A protein surface that mixes hydrocarbon side chains, acids and exposed backbone poses a problem of complementarity: a binder must bury the nonpolar parts without leaving polar groups short of partners. Here the surface belonged to preprotein translocase subunit SecB from Bacteroidota, and the binder was a nanobody of 117 residues. All complexes were modeled and all binding outcomes predicted, not measured.

Target sequence: MENNKNNLESGFKINNLLLLESTFSRVINVTFDNPEVVQNIDVDVNVSVNENTVVVTEEIKYNQTFNEIQEVSAIIKMVGVFEKFGDSELDLENFGNINGAAIIFPYIREHLTNLTSKAGLGLIIIPPFNFTKKEK

Starting binder: QVQLAESGGGLVQPGGSLRLSCSASGGGSSVSAMGWYRQAPGKQRELVASINLFFGGRTNYADSVKGRFTISRDNVEKRVYLEMNNLKPEDTAVYYCNARVKDDRYWGQGTQVTVSS

Numbering runs sequentially along each chain, not by an antibody scheme. Substitutions were made in the binder's three recognition loops, CDR1 to CDR3, and the residues they contacted belong to the target. Each variant was built on the running best, initially the starting binder, which had no reliably modeled binding position.

## Variant 1: positions 100 and 102

With glutamine in place of Arg100 and proline in place of Lys102, binding was expected to decrease relative to the starting binder. The substitutions removed two positive charges from CDR3, and proline restricted its backbone. Neither design could be placed with confidence, so contacts offered no explanation. The starting binder was retained.

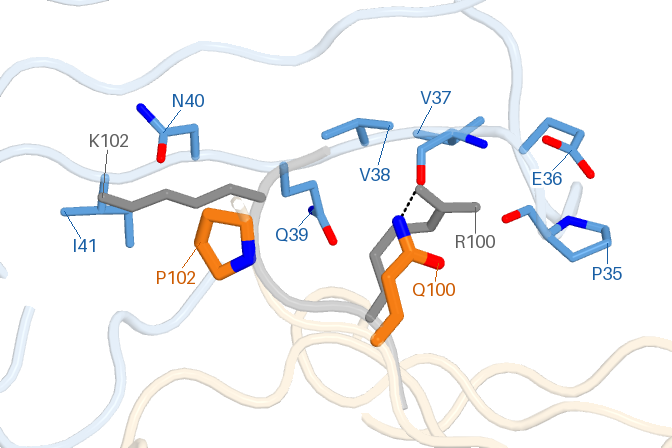
Glutamine in place of Arg100 and proline in place of Lys102, with target Pro35 to Ile41; in close-ups, old side chains are gray, new ones orange and target residues blue. Throughout, dashed lines are the polar contacts of just the one model drawn; the description keeps to bonds found in a majority of the models.

## Variant 2: positions 29 and 55

Phenylalanine in place of Ser29 and tryptophan in place of Phe55 rendered the binder far more potent in prediction. A defined complex emerged. In CDR1, Phe29 lay against a hydrophobic patch formed by the target's Ile41, Val43, Phe105, Pro127, Pro128 and Phe129. In CDR2, Trp55 met target Phe32, Thr116 and the loop from Leu121 to Ile124, and hydrogen-bonded to Gln64.

The two rings plausibly anchored the binder by burying nonpolar surface, with tryptophan adding a hydrogen-bond donor that phenylalanine lacks. Their shares could not be separated, and both were carried forward.

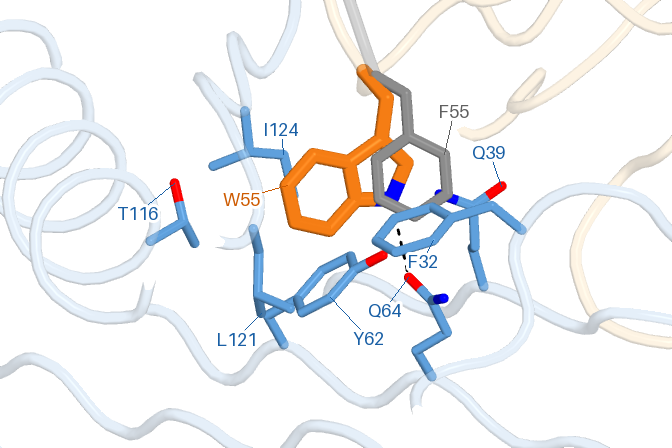
Tryptophan in place of Phe55, with target Phe32, Tyr62, Gln64, Thr116, Leu121 and Ile124.

## Variant 3: positions 55 and 105

For glutamine in place of Trp55 and methionine in place of Arg105, the predicted consequence was that binding worsened. Gln55 reached Ile124 and hydrogen-bonded to the Leu121 backbone but gave up the ring's other contacts. In CDR3, Met105 only grazed Pro35 and Glu36, where arginine had formed a salt bridge to Glu36. New contacts elsewhere, including a salt bridge from binder Arg58 to target Asp33, apparently did not compensate. Neither substitution was kept.

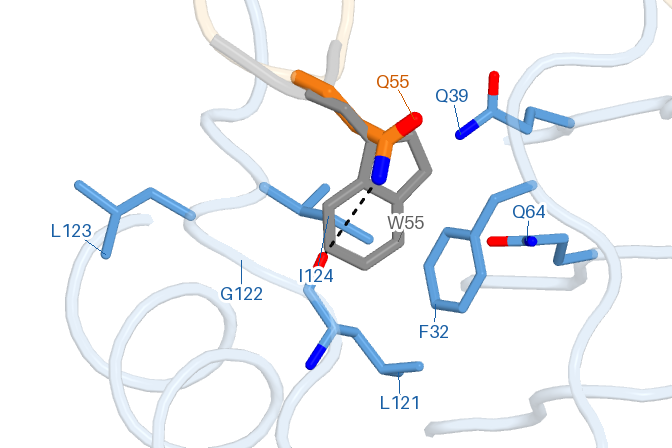
Glutamine in place of Trp55, with target Phe32, Gln39, Gln64 and Leu121 to Ile124.

## Variant 4: positions 29 and 32

Provided tryptophan stood in place of Phe29 and isoleucine in place of Ser32, the binder's modeled hold loosened greatly. Phe29 had occupied the hydrophobic patch and Ser32 had rested against Gln39, but the variant had no dependable placement. Both CDR1 side chains had grown, so crowding at either was a possible cause. The pair was discarded.

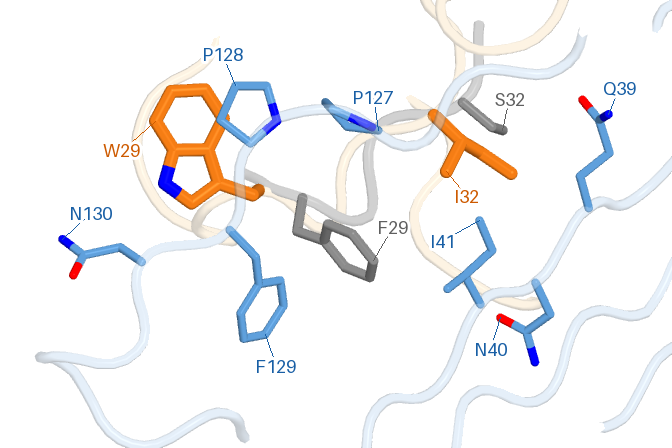
Tryptophan in place of Phe29 and isoleucine in place of Ser32, with target Gln39 to Ile41 and Pro127 to Asn130.

## Variant 5: positions 29 and 52

Tyrosine in place of both Phe29 and Asn52 produced much looser predicted binding than the running best. The complex became uncertain. A hydroxyl at position 29 may have been hard to satisfy among nonpolar neighbors; equally, a large ring in CDR2 may have disrupted the hydrogen bond that Asn52 had made to Gln39. Neither tyrosine was retained.

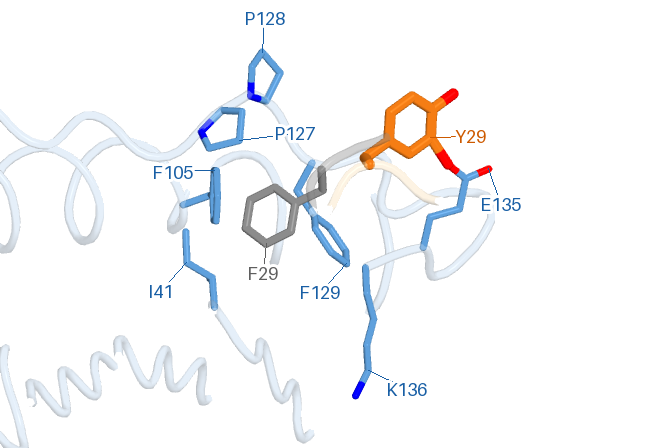
Tyrosine in place of Phe29, with target Ile41, Phe105, Pro127 to Phe129, Glu135 and Lys136.

## Variant 6: positions 30 and 53

Once valine was put in place of Ser30 and proline in place of Leu53, binding was expected to fall sharply. Ser30 had made no lasting contact and Leu53 had only brushed Ile125, so direct contacts did not explain why the variant lacked a credible position. Both residues sat close in sequence to the aromatic anchors, and altered loop shape, particularly from proline, was a reasonable suspicion. The running best stood.

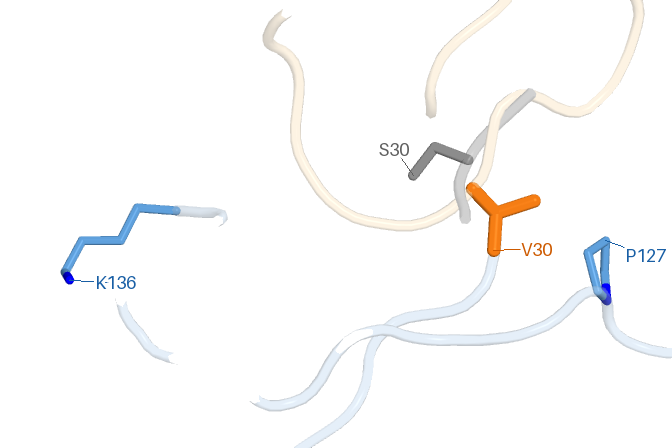
Valine in place of Ser30, with target Pro127 and Lys136.

## Variant 7: positions 59 and 102

Lysine in place of Thr59 and tyrosine in place of Lys102 made the binder much less potent in the model. Position 59 in CDR2 skimmed Asp33 before and after. Tyr102 kept the contact with Asn40 but could not reproduce lysine's salt bridge to Asp42, and binder Phe29 lost its packing against the target's Ile41, Val43 and Phe105. The ion pair may have helped seat that neighboring anchor, although it was not tested alone. Both substitutions were dropped.

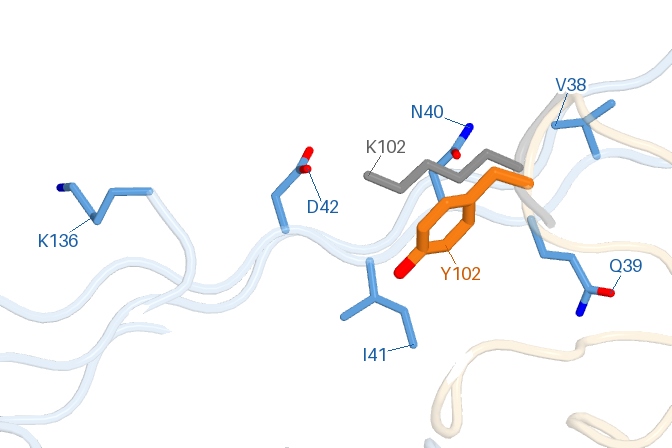
Tyrosine in place of Lys102, with target Val38 to Asp42 and Lys136.

## Variant 8: position 56

For valine in place of Gly56, the computed result was that binding improved. Glycine had scarcely reached Leu123, whereas Val56 packed against Leu123 and Ile125 and formed a main-chain hydrogen bond with Leu123. Valine favors an extended backbone, which probably helped CDR2 lie along this hydrophobic target loop. Binder Phe54 lost contact with Ile124, and binder Arg100 its salt bridge to Glu36, but the substitution was carried forward.

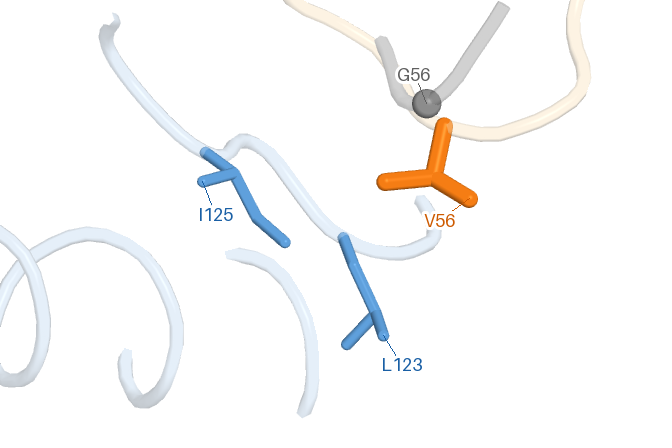
Valine in place of Gly56, with target Leu123 and Ile125.

## Variant 9: positions 55 and 103

With glutamate in place of Trp55 and isoleucine in place of Asp103, the predicted hold slackened markedly. Glu55 retained only Ile124 of tryptophan's partners, bringing a charge to largely nonpolar surroundings. In CDR3, Ile103 made less contact with Val38 than aspartate had. Salt bridges from binder Arg58 to Asp33 and Arg100 to Glu36 appeared, but seemed poor compensation for the ring. The variant was set aside.

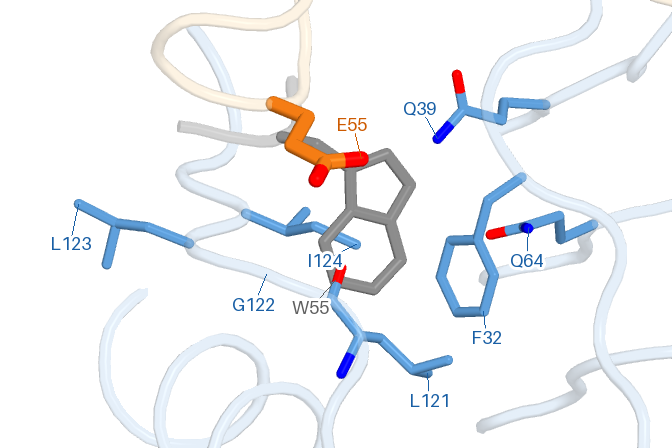
Glutamate in place of Trp55, with target Phe32, Gln39, Gln64 and Leu121 to Ile124.

## Variant 10: positions 32 and 100

Alanine in place of both Ser32 and Arg100 produced tighter modeled binding than the running best. Ala32 preserved the packing on Gln39, suggesting that the hydroxyl was dispensable. Ala100 made no persistent contact, where arginine had lightly touched Pro35 to Val38. Binder Arg105 meanwhile exchanged its salt bridge with Glu36 for a hydrogen bond to the Val37 backbone. Removing a long, poorly engaged side chain may have let CDR3 settle, though neither alanine was isolated. Both were kept.

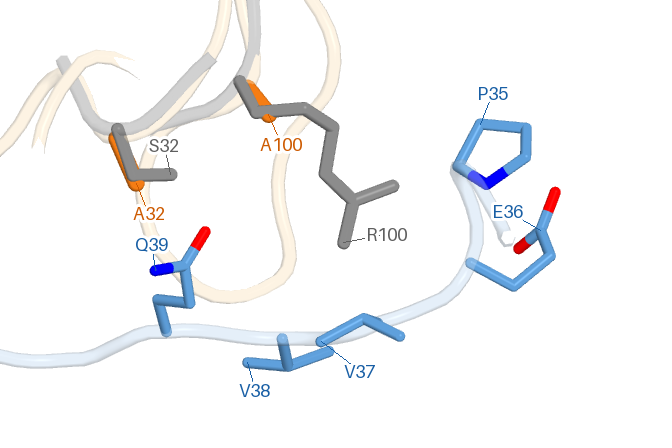
Alanine in place of Arg100 and Ser32, with target Pro35 to Gln39.

## Variant 11: positions 56 and 59

Given tyrosine in place of Val56 and asparagine in place of Thr59, binding was expected to decrease steeply. Tyr56 maintained the main-chain hydrogen bond and the Ile125 contact but no longer packed on Leu123, while Asn59 lost threonine's marginal contact with Asp33. A compact, branched side chain may have fitted position 56 better, but these small differences hardly accounted for so large a change. The pair was rejected.

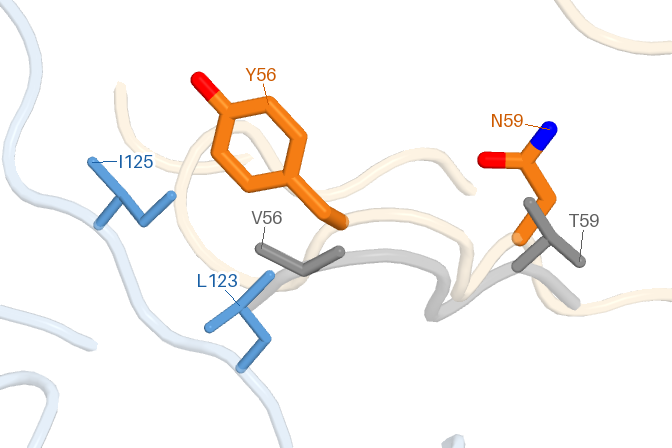
Tyrosine in place of Val56 and asparagine in place of Thr59, with target Leu123 and Ile125.

## Variant 12: positions 55 and 58

Isoleucine in place of both Trp55 and Arg58 left the binder far less potent by prediction. No trustworthy complex remained. In the running best, Trp55 had supplemented its packing with hydrogen bonds to Tyr62 and Gln64, while Arg58 had lain on Phe32 and bonded to the Leu121 backbone. Isoleucine offered neither their reach nor their donors, suggesting that hydrophobicity alone was insufficient. Both earlier residues stayed.

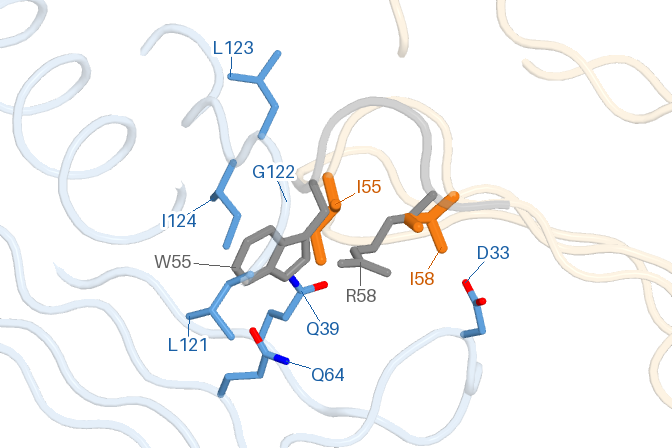
Isoleucine in place of Trp55 and Arg58, with target Asp33, Gln39, Gln64 and Leu121 to Ile124.

## Variant 13: position 103

For glutamate in place of Asp103, the prediction was that binding held about level. The additional methylene turned a glancing contact with Val38 into packing while preserving the charge. That extra contact apparently counted for little, and the running best was unchanged.

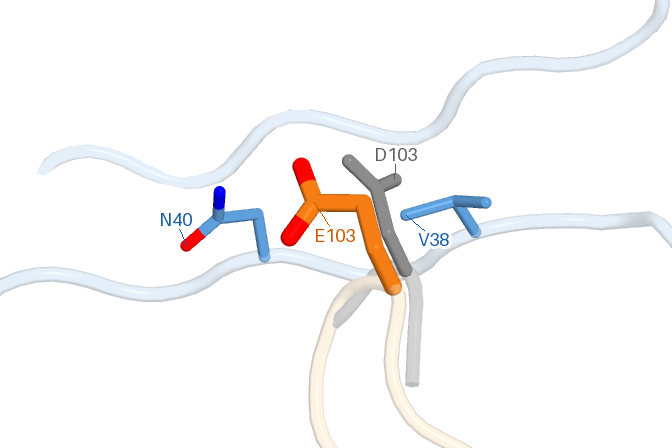
Glutamate in place of Asp103, with target Val38 and Asn40.

## Variant 14: positions 58 and 103

When phenylalanine was present in place of Arg58 and serine in place of Asp103, the computed hold loosened. Phe58 still lay against target Phe32 but could not donate arginine's hydrogen bond to the Leu121 backbone. Ser103 packed on Val38, which aspartate had only grazed. The missing bond was a plausible cause, though the loss of charge at position 103 could also have mattered. Neither substitution was adopted.

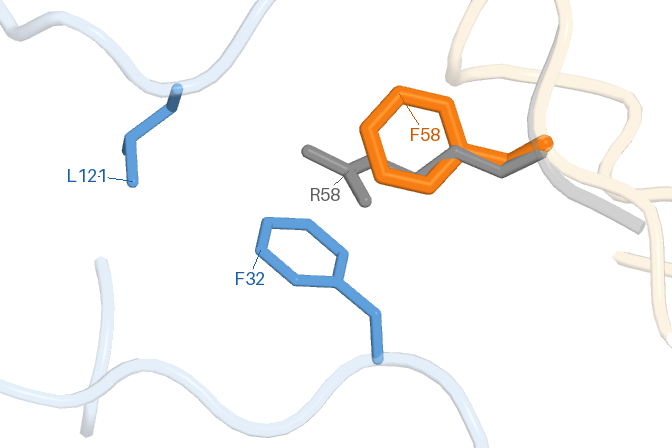
Phenylalanine in place of Arg58, with target Phe32 and Leu121.

## Variant 15: positions 101 and 103

Aspartate in place of Val101 and glutamate in place of Asp103 gave tighter predicted binding than the running best. Glu103 again packed on Val38, and binder Phe54 lost a contact with Gln39. Because glutamate alone had been neutral, the gain pointed to Asp101, by itself or in combination. Position 101 had no sustained target contact in either form, so any effect was presumably indirect, perhaps on the shape of CDR3. Both were carried forward.

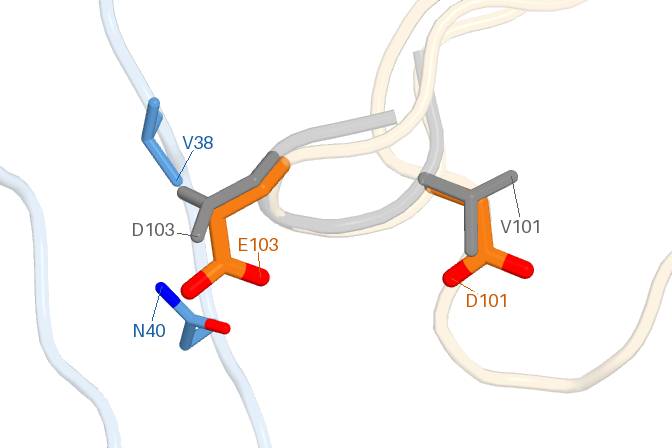
Glutamate in place of Asp103 and aspartate in place of Val101, with target Val38 and Asn40.

## Variant 16: positions 52 and 103

Once histidine was introduced in place of Asn52 and phenylalanine in place of Glu103, binding was expected to drop substantially. Asn52 had hydrogen-bonded to Gln39 and Glu103 had rested on Val38, but the variant could not be positioned reliably. As in variant 5, a ring at position 52 accompanied this uncertainty, suggesting limited room, although a second substitution was present each time. The pair was not kept.

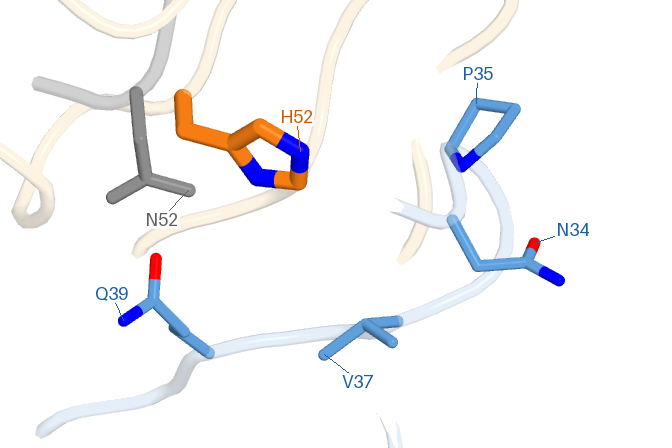
Histidine in place of Asn52, with target Asn34, Pro35, Val37 and Gln39.

## What the site favored

Variant 15 was the best design overall. It differed from the start by Phe29, Ala32, Trp55, Val56, Ala100, Asp101 and Glu103, and had a confidently modeled interface and far stronger predicted binding.

Final binder: QVQLAESGGGLVQPGGSLRLSCSASGGGFSVAAMGWYRQAPGKQRELVASINLFWVGRTNYADSVKGRFTISRDNVEKRVYLEMNNLKPEDTAVYYCNAADKEDRYWGQGTQVTVSS

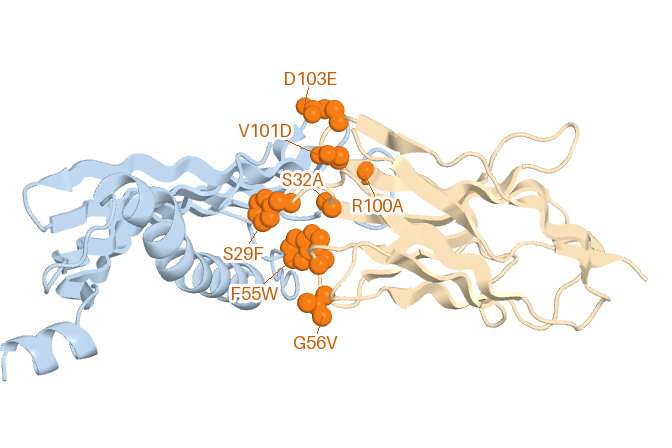
The whole final complex, with the target pale blue, the binder pale orange and side chains that differ from the start as orange spheres.

The predictions favored two aromatic anchors: phenylalanine at binder position 29, against the patch around target Ile41, Phe105 and Phe129, and tryptophan at 55, spanning target Phe32 and Leu121 to Ile124 while bonding to Gln64. Beside the tryptophan, binder Phe54 and a compact Val56 combined nonpolar packing with main-chain hydrogen bonds to target Ile125 and Leu123, respectively.

Around this core, the preferred binders kept specific polar partners: Asn52 for target Gln39, Arg58 for the Leu121 backbone, Lys102 for Asp42, and Arg105 for the backbone of Pro35 and Val37. Small residues suited binder positions 32 and 100, and acids suited 101 and 103.

The predictions argued against replacing either anchor, adding bulk at 32 or 52, placing proline at 53 or tyrosine at 56, and removing the polar groups at 58, 102 or 105. These cautions came from paired substitutions, so each was less certain than the preference for valine over glycine at 56, which was tested alone.